Mutating a minibinder against a chlorophyte NUDIX hydrolase

A leucine on a surface loop sat in the middle of the binding site on this NUDIX hydrolase from core chlorophytes, with a valine and an aspartate close by. The starting minibinder, 85 residues long, laid its second and third helices across that patch. The structures were all modelled, and every verdict on binding is a prediction drawn from those models rather than a measurement.

Target sequence: MAEGGHTYKWPRPSLTVDAVIVAAPESGSSAKLLLIQRKHDPFAGAWALPGGFVDENEPLDQAAARELQEETGVNPVDVLLTQVGAFGDPGRDPRGWCVSVAYAALVPTTELGVQAADDAEAAHWYDMQQLPKLAFDHKLIVRTALRHLAGQEAVQQRAGLRDQLAAAAEKLEGPWQERAPRKVGTEDRTTHAVRDM

Starting binder sequence: GEEREFERLIRALERLARDPFIGPLSRLVVQTLLEQVDSARRIPNPRIRRRALRFVSELVQRHSELIRRAIRARRRAARRGGGRR

In silico complex, binder last:
């Protein structure tokens, strides 16, 4: 048996965090979203939120800060992350049963020392109105985070920013689930879970 | 001890939130910091909680300095009300 570890009686999901970092200069420049380009499958070469698995006994806030720094070089004390919600639809991650806790931050500048590192091929600030196709369910995560940020009192008092975030969220409407028809038979989900580990 | 440290962080943040010259972005930062302090405070494992306290203390220190600078600038602007009255 595992000495010093935990033995679980029941199946459990993997836990990840993802960070939605929005740069919104006071000057009125267009808002931008920080994305990384994935190095590995699934979705190798696709754009995604910075994030990754939560380490054993790691607080969720610290996991989000650590993954942001590891993948983008951003110093976590320069970014104030707030929790948006949990995203756990079965099948959202083709690797297996995975729940992600998403975080968001509004920053006043893109000048945060962004440099792709670790498992990221590239890191880039995308114009909020012209986002690339996103990996996993990150379309839903970003949409939810933008609406969360737009609903905050401080953002409501900045009509230009509020409208930009709302418009970007509207462009992320539409199904991310149910776009592809289910494969014939019931084996696909059961088989994927077994094969994934 | 450790509980006293959490209480000091909370009181300092609440004092900033009550400043009449705090701006809307700074107020959001204070609210976010209070949430993170509270989250750290609730960690039951003492070793993990102490590490979290160190992190949130640095975070509070960094952003409180920025907030105080913003408050001072807004206060100075209000006193000069149109600059060259």
């Amino acid at each position: 048996m595992a000495e010093g570890g935990h033995t679980y009686k029941w199946p459990r999901p993997s836990l990840t965090v993802d960070a939605v970092i929005v740069a919104a200069p006071e000057s009125g420049s267009s808002a931008k979203l920080l994305l990384i380009q994935r190095k590995h499958d699934p979705f190798a070469g696709a754009w995604a939120l910075p994030g990754g698995f939560v380490d054993e006994n790691e607080p969720l806030d610290q996991a989000a800060a650590r993954e942001l720094q590891e993948e983008t070089g951003v110093n976590p004390v320069d970014v104030l992350l707030t929790q948006v919600g949990a995203f756990g639809d079965p099948g959202r991650d083709p690797r297996g049963w995975c729940v992600s806790v998403a975080y968001a931050a509004l920053v006043p500048t893109t000048e945060l020392g962004v440099q792709a590192a670790d498992d990221a091929e590239a890191a880039h600030w995308y114009d909020m109105q012209q986002l690339p196709k996103l990996a996993f369910d990150h379309k839903l995560i970003v949409r939810t985070a933008l609406r969360h940020l737009a609903g905050q009192e401080a953002v409501q008092q900045r009509a230009g920013l509020r409208d930009q975030l709302a418009a970007a969220a509207e462009k992320l409407e539409g199904p991310w689930q149910e776009r592809a028809p289910r494969k014939v038979g019931t084996e696909d989900r059961t088989t994927h879970a077994v094969r994934d580990m | 001890g450790e509980e006293r440290e959490f209480e000091r962080l909370i009181r300092a943040l609440e004092r900033l939130a009550r400043d009449p010259f705090i701006g809307p972005l700074s107020r959001l930062v204070v609210q976010t910091l209070l949430e993170q302090v509270d989250s750290a405070r609730r960690i039951p494992n003492p070793r993990i909680r102490r590490r979290a306290l160190r992190f949130v203390s640095e975070l509070v220190q960094r952003h409180s300095e920025l907030i105080r600078r913003a408050i001072r600038a807004r206060r100075r602007a209000a006193r000069r009300g149109g600059g060259r009255r």

All mutations were in the binder, and each design was built on, and compared with, the best design so far.

The first design changed P to L at position 24, V to A at 29 and H to L at 63. The predicted effect was reduced target engagement. Binder P24 had grazed target Q157, V29 had rested on target L80, and H63 had hydrogen-bonded to the backbone of target V77. Leucine's side chain cannot make that bond, but the variant could not be placed reliably and no single cause stood out. It was dropped.

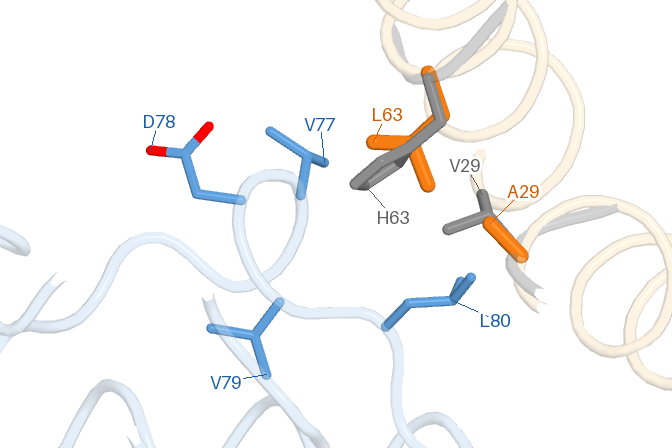
H to L at 63 and V to A at 29, overlaid on the earlier pose near target V77, D78 and L80, with old side chains gray, new ones orange and target residues blue. Dashes in these pictures mark polar contacts in a single prediction; the text counts only contacts that most of the models share.

Next came Q to V at position 36, I to M at 43 and I to Q at 48. The computed binding outlook was negative. Binder Q36 had hydrogen-bonded to the backbone of target L81, while both isoleucines had touched target P59. Losing that bond and making position 48 polar could each have hurt, though the model settled on no clear arrangement. The starting design stayed.

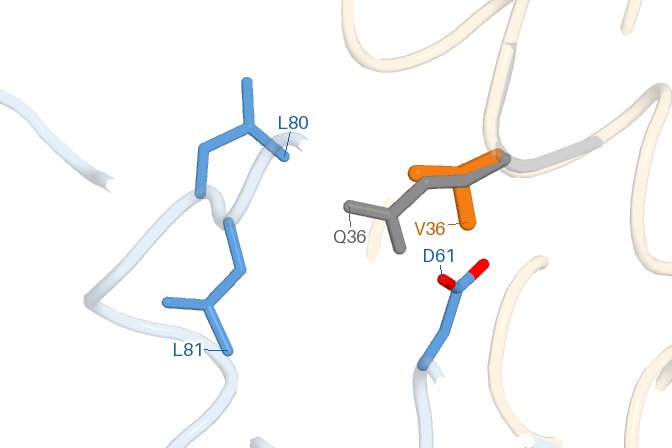
Q to V at 36, overlaid on the earlier pose near target D61, L80 and L81.

With A to Q at position 52 and R to E at 62, the predicted grip was looser than before. Binder A52 had only brushed target Q62, but binder R62 had formed a salt bridge with target D78. The variant's placement was uncertain; facing an aspartate with a glutamate was a plausible cause, though not tested alone. Neither mutation was kept.

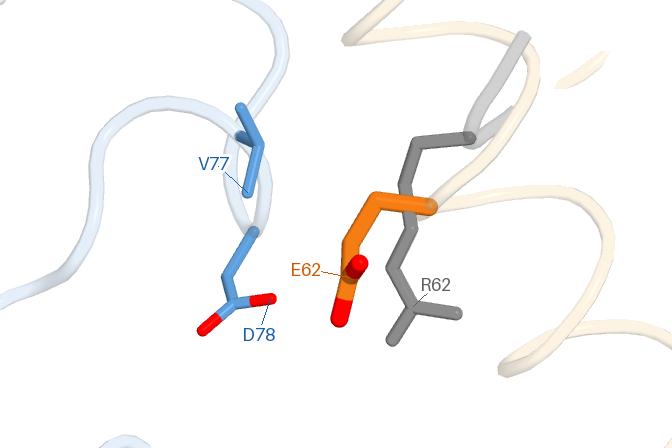
R to E at 62, with target V77 and D78.

As far as predicted binding went, L to F at position 25 was neutral. Both side chains, on the binder's second helix, lay against target A154. The larger ring found no new partner, and the mutation was set aside.

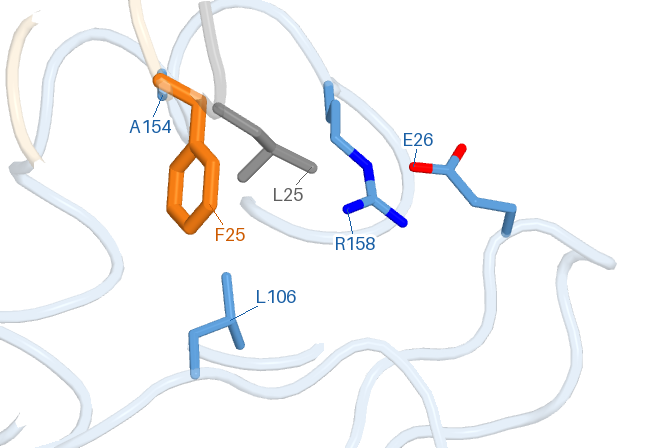
L to F at 25, with target L106, A154 and R158.

The next change was Q to K at position 36, and the modelled hold became tighter. Like glutamine, the binder's lysine hydrogen-bonded to the backbone of target L81, but it also formed a salt bridge with target D61 and leaned on target L80. A long hydrocarbon stem with a positive tip seemed well suited to a spot between a leucine and an acid. This became the best design so far.

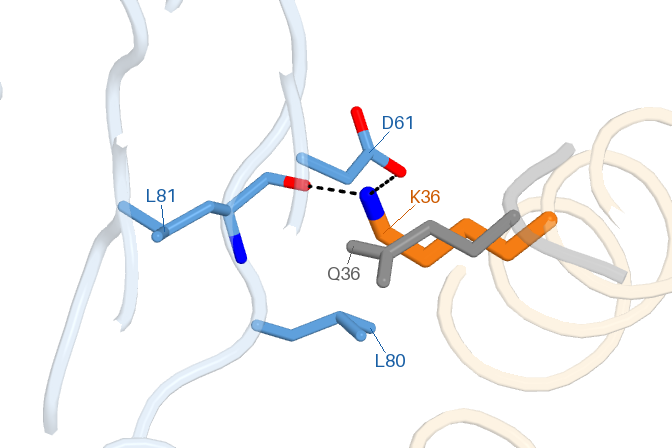
Q to K at 36, with target D61, L80 and L81.

Combining L to F at position 25, Q to K at 31 and E to A at 58 produced tighter predicted binding. The contacts did not explain why: binder position 25 still met target A154, position 31 had no lasting partner, and position 58 still skimmed target V77. Removing a negative charge and adding a positive one may have suited this acidic site, but no mutation could be credited individually. All three were carried forward.

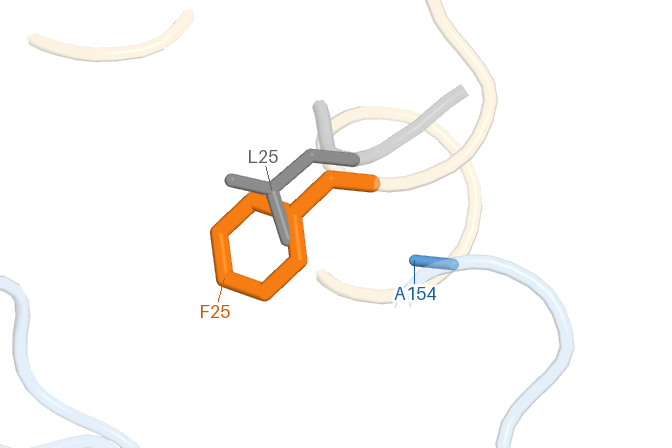
L to F at 25, with target A154.

The following design took F to W at position 25, L to N at 33 and L to N at 59. Predicted engagement was greatly reduced. Binder F25 had lain against target A154, L33 against target L80 and L59 against target V77; afterwards no dependable complex emerged. Asparagine is a poor cover for hydrophobic side chains, and tryptophan may have been too bulky. The design was discarded.

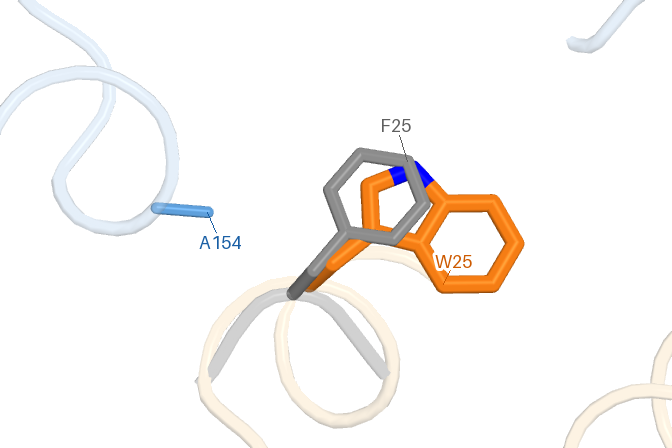
F to W at 25, overlaid on the earlier pose near target A154.

For H to F at position 63, the computed outlook was neutral. The binder's third helix gave up its hydrogen bond to the backbone of target V77, and the new ring spread over target D78, V79 and L80. Binder F25 also reached target V155 and R158. The added packing apparently just offset the lost bond, so histidine stayed.

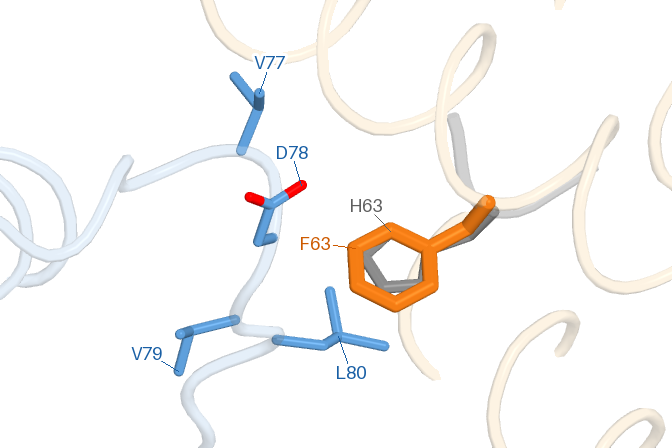
H to F at 63, with target V77, D78, V79 and L80.

After L to I at position 28, V to T at 29 and H to N at 63, the predicted grip was far looser. Binder I28 lost leucine's contact with target Q152 and only grazed target E153 and A154. Binder T29 still met target L80, as L59 now did, but brought a hydroxyl to a hydrophobic patch. Binder N63 scarcely reached target V77, replacing the hydrogen bond with none of the packing phenylalanine had offered. Any of these could have contributed, and none was kept.

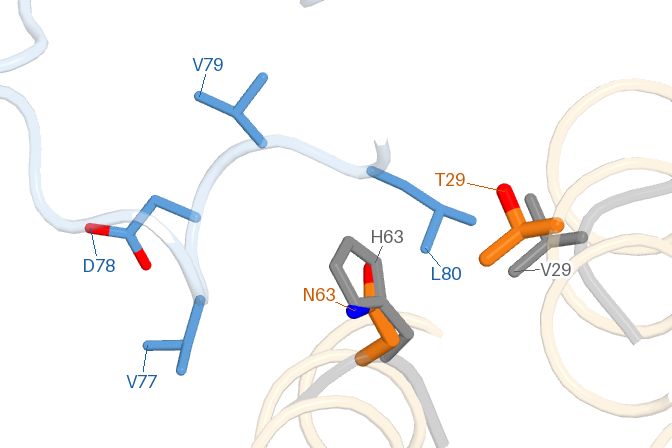
H to N at 63 and V to T at 29, with target V77, D78, V79 and L80.

For predicted binding, I to Y at position 48 with L to F at 59 was strongly detrimental. Binder Y48 gained a hydrogen bond to target N57 but lost isoleucine's contact with target P59. Binder F59 extended from target V77 to P76 and L80. The new contacts did not account for the decline, though the large rings may have fitted less comfortably. The pair was rejected.

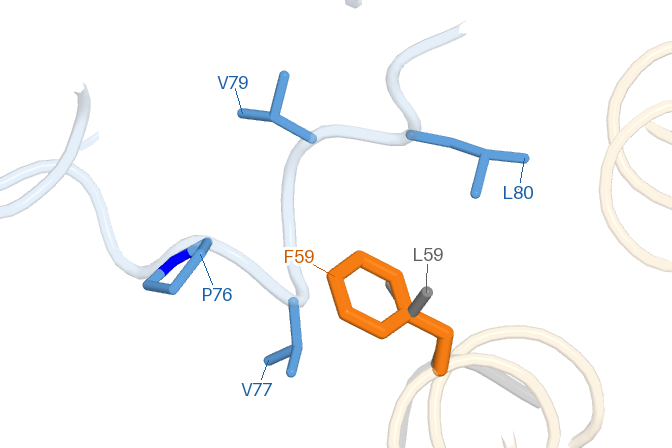
L to F at 59, with target P76, V77, V79 and L80.

The next change was T to W at position 32, and the modelled hold became much looser. The binder's threonine had sat against target L80, whereas the tryptophan variant had no convincing docked position. A broad, rigid ring probably could not fit so near the centre of the interface. Threonine stayed.

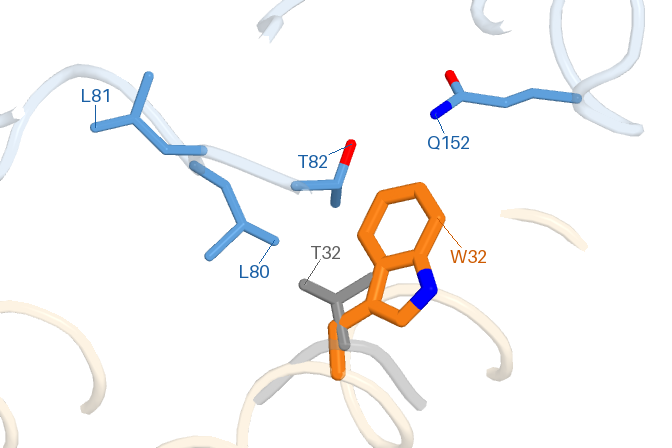
T to W at 32, overlaid on the earlier pose near target L80, L81, T82 and Q152.

Pairing K to M at position 36 with L to V at 59 produced far looser predicted binding. The variant could not be placed with any certainty. Methionine has roughly lysine's length but cannot replace its salt bridge to target D61 or its hydrogen bond to target L81, and the shorter valine may have fallen short of target V77. Both were dropped.

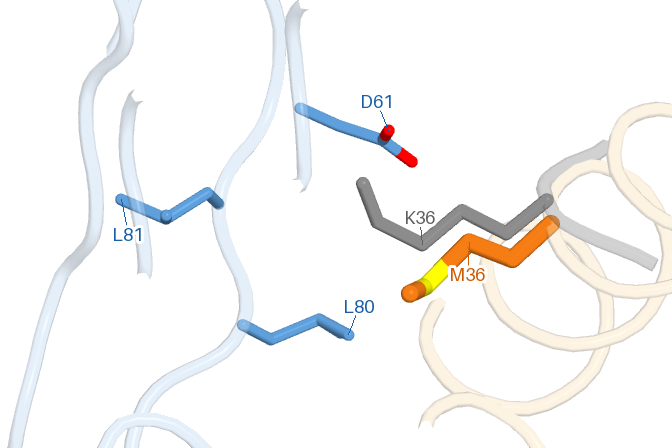
K to M at 36, overlaid on the earlier pose near target D61, L80 and L81.

Then came V to A at position 29 and T to Q at 32. Predicted engagement improved. Binder A29 largely withdrew from target L80, while Q32 kept contact with that leucine and reached target T82. Binder F25 picked up target V155 and R158, although the same gain had earlier accompanied a neutral result. Slim, flexible glutamine may have fitted where tryptophan could not, perhaps helped by the smaller neighbour a helical turn away. The pair entered the best design so far, showing that A29, also present in the first design, was acceptable in this setting.

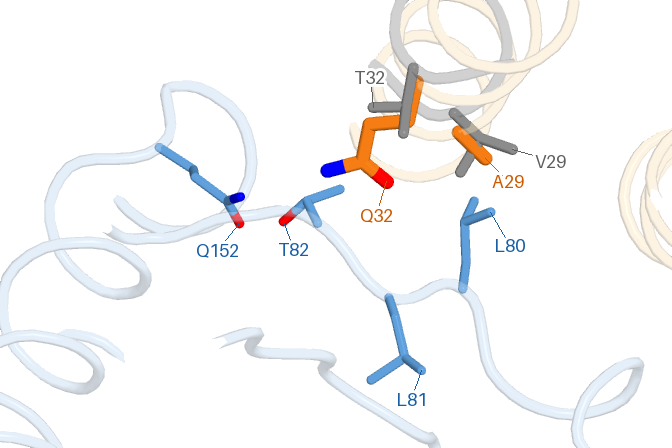
T to Q at 32 and V to A at 29, with target L80, L81, T82 and Q152.

On this background, H to F at position 63 had a neutral computed outlook. The binder again traded its hydrogen bond to target V77 for contact with target D78, V79 and L80, with no evident net gain. Histidine was retained.

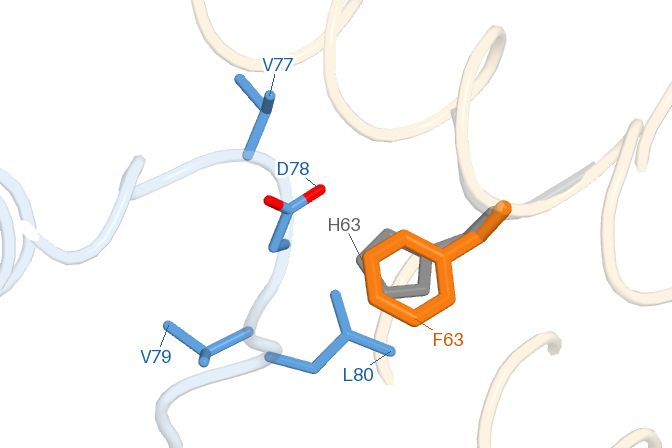
H to F at 63, with target V77, D78, V79 and L80.

With R to A at position 8, R to A at 15 and H to F at 63, the predicted grip was no tighter or looser. Positions 8 and 15, on the binder's first helix, had no consistent target contact before or after, and F63 made the same trade as before. Those arginines seemed to matter little to the interface, and nothing was carried forward.

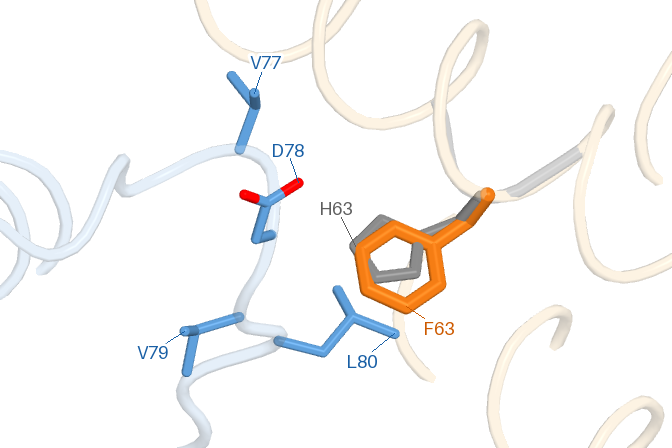
H to F at 63, with target V77, D78, V79 and L80.

The best design overall carried F25, A29, K31, Q32, K36 and A58. It was predicted to bind far better than the start, and its interface was modelled with confidence.

Final binder sequence: GEEREFERLIRALERLARDPFIGPFSRLAVKQLLEKVDSARRIPNPRIRRRALRFVSALVQRHSELIRRAIRARRRAARRGGGRR

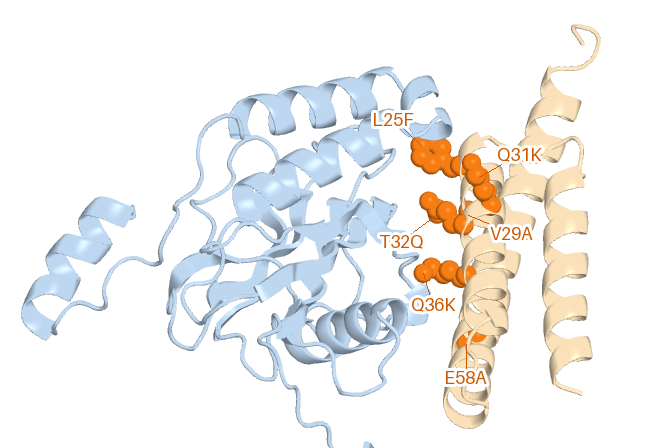
The final complex, with the target pale blue, the binder pale orange and side chains that differ from the start as orange spheres.

The predictions favored covering target L80 and V77 with leucines at binder positions 33 and 59, supported by F55 and a flexible glutamine at 32, paired with alanine at 29. They favored positive side chains opposite the target's aspartates: lysine at 36, which reached D61 and the L81 backbone, and arginine at 62 for D78. Binder position 63 could either hydrogen-bond through histidine or pack through phenylalanine. At the edges, binder P24, F25 and L28 covered the target around A154, and binder I48 met target N57 and P59.

The predictions disfavored tryptophan at binder position 32. Designs also fared worse with an uncharged hydrophobe at 36, an acid at 62, leucine or asparagine at 63, or any tested replacement for L33, I48 or L59, although those warnings came from mutations made in combination.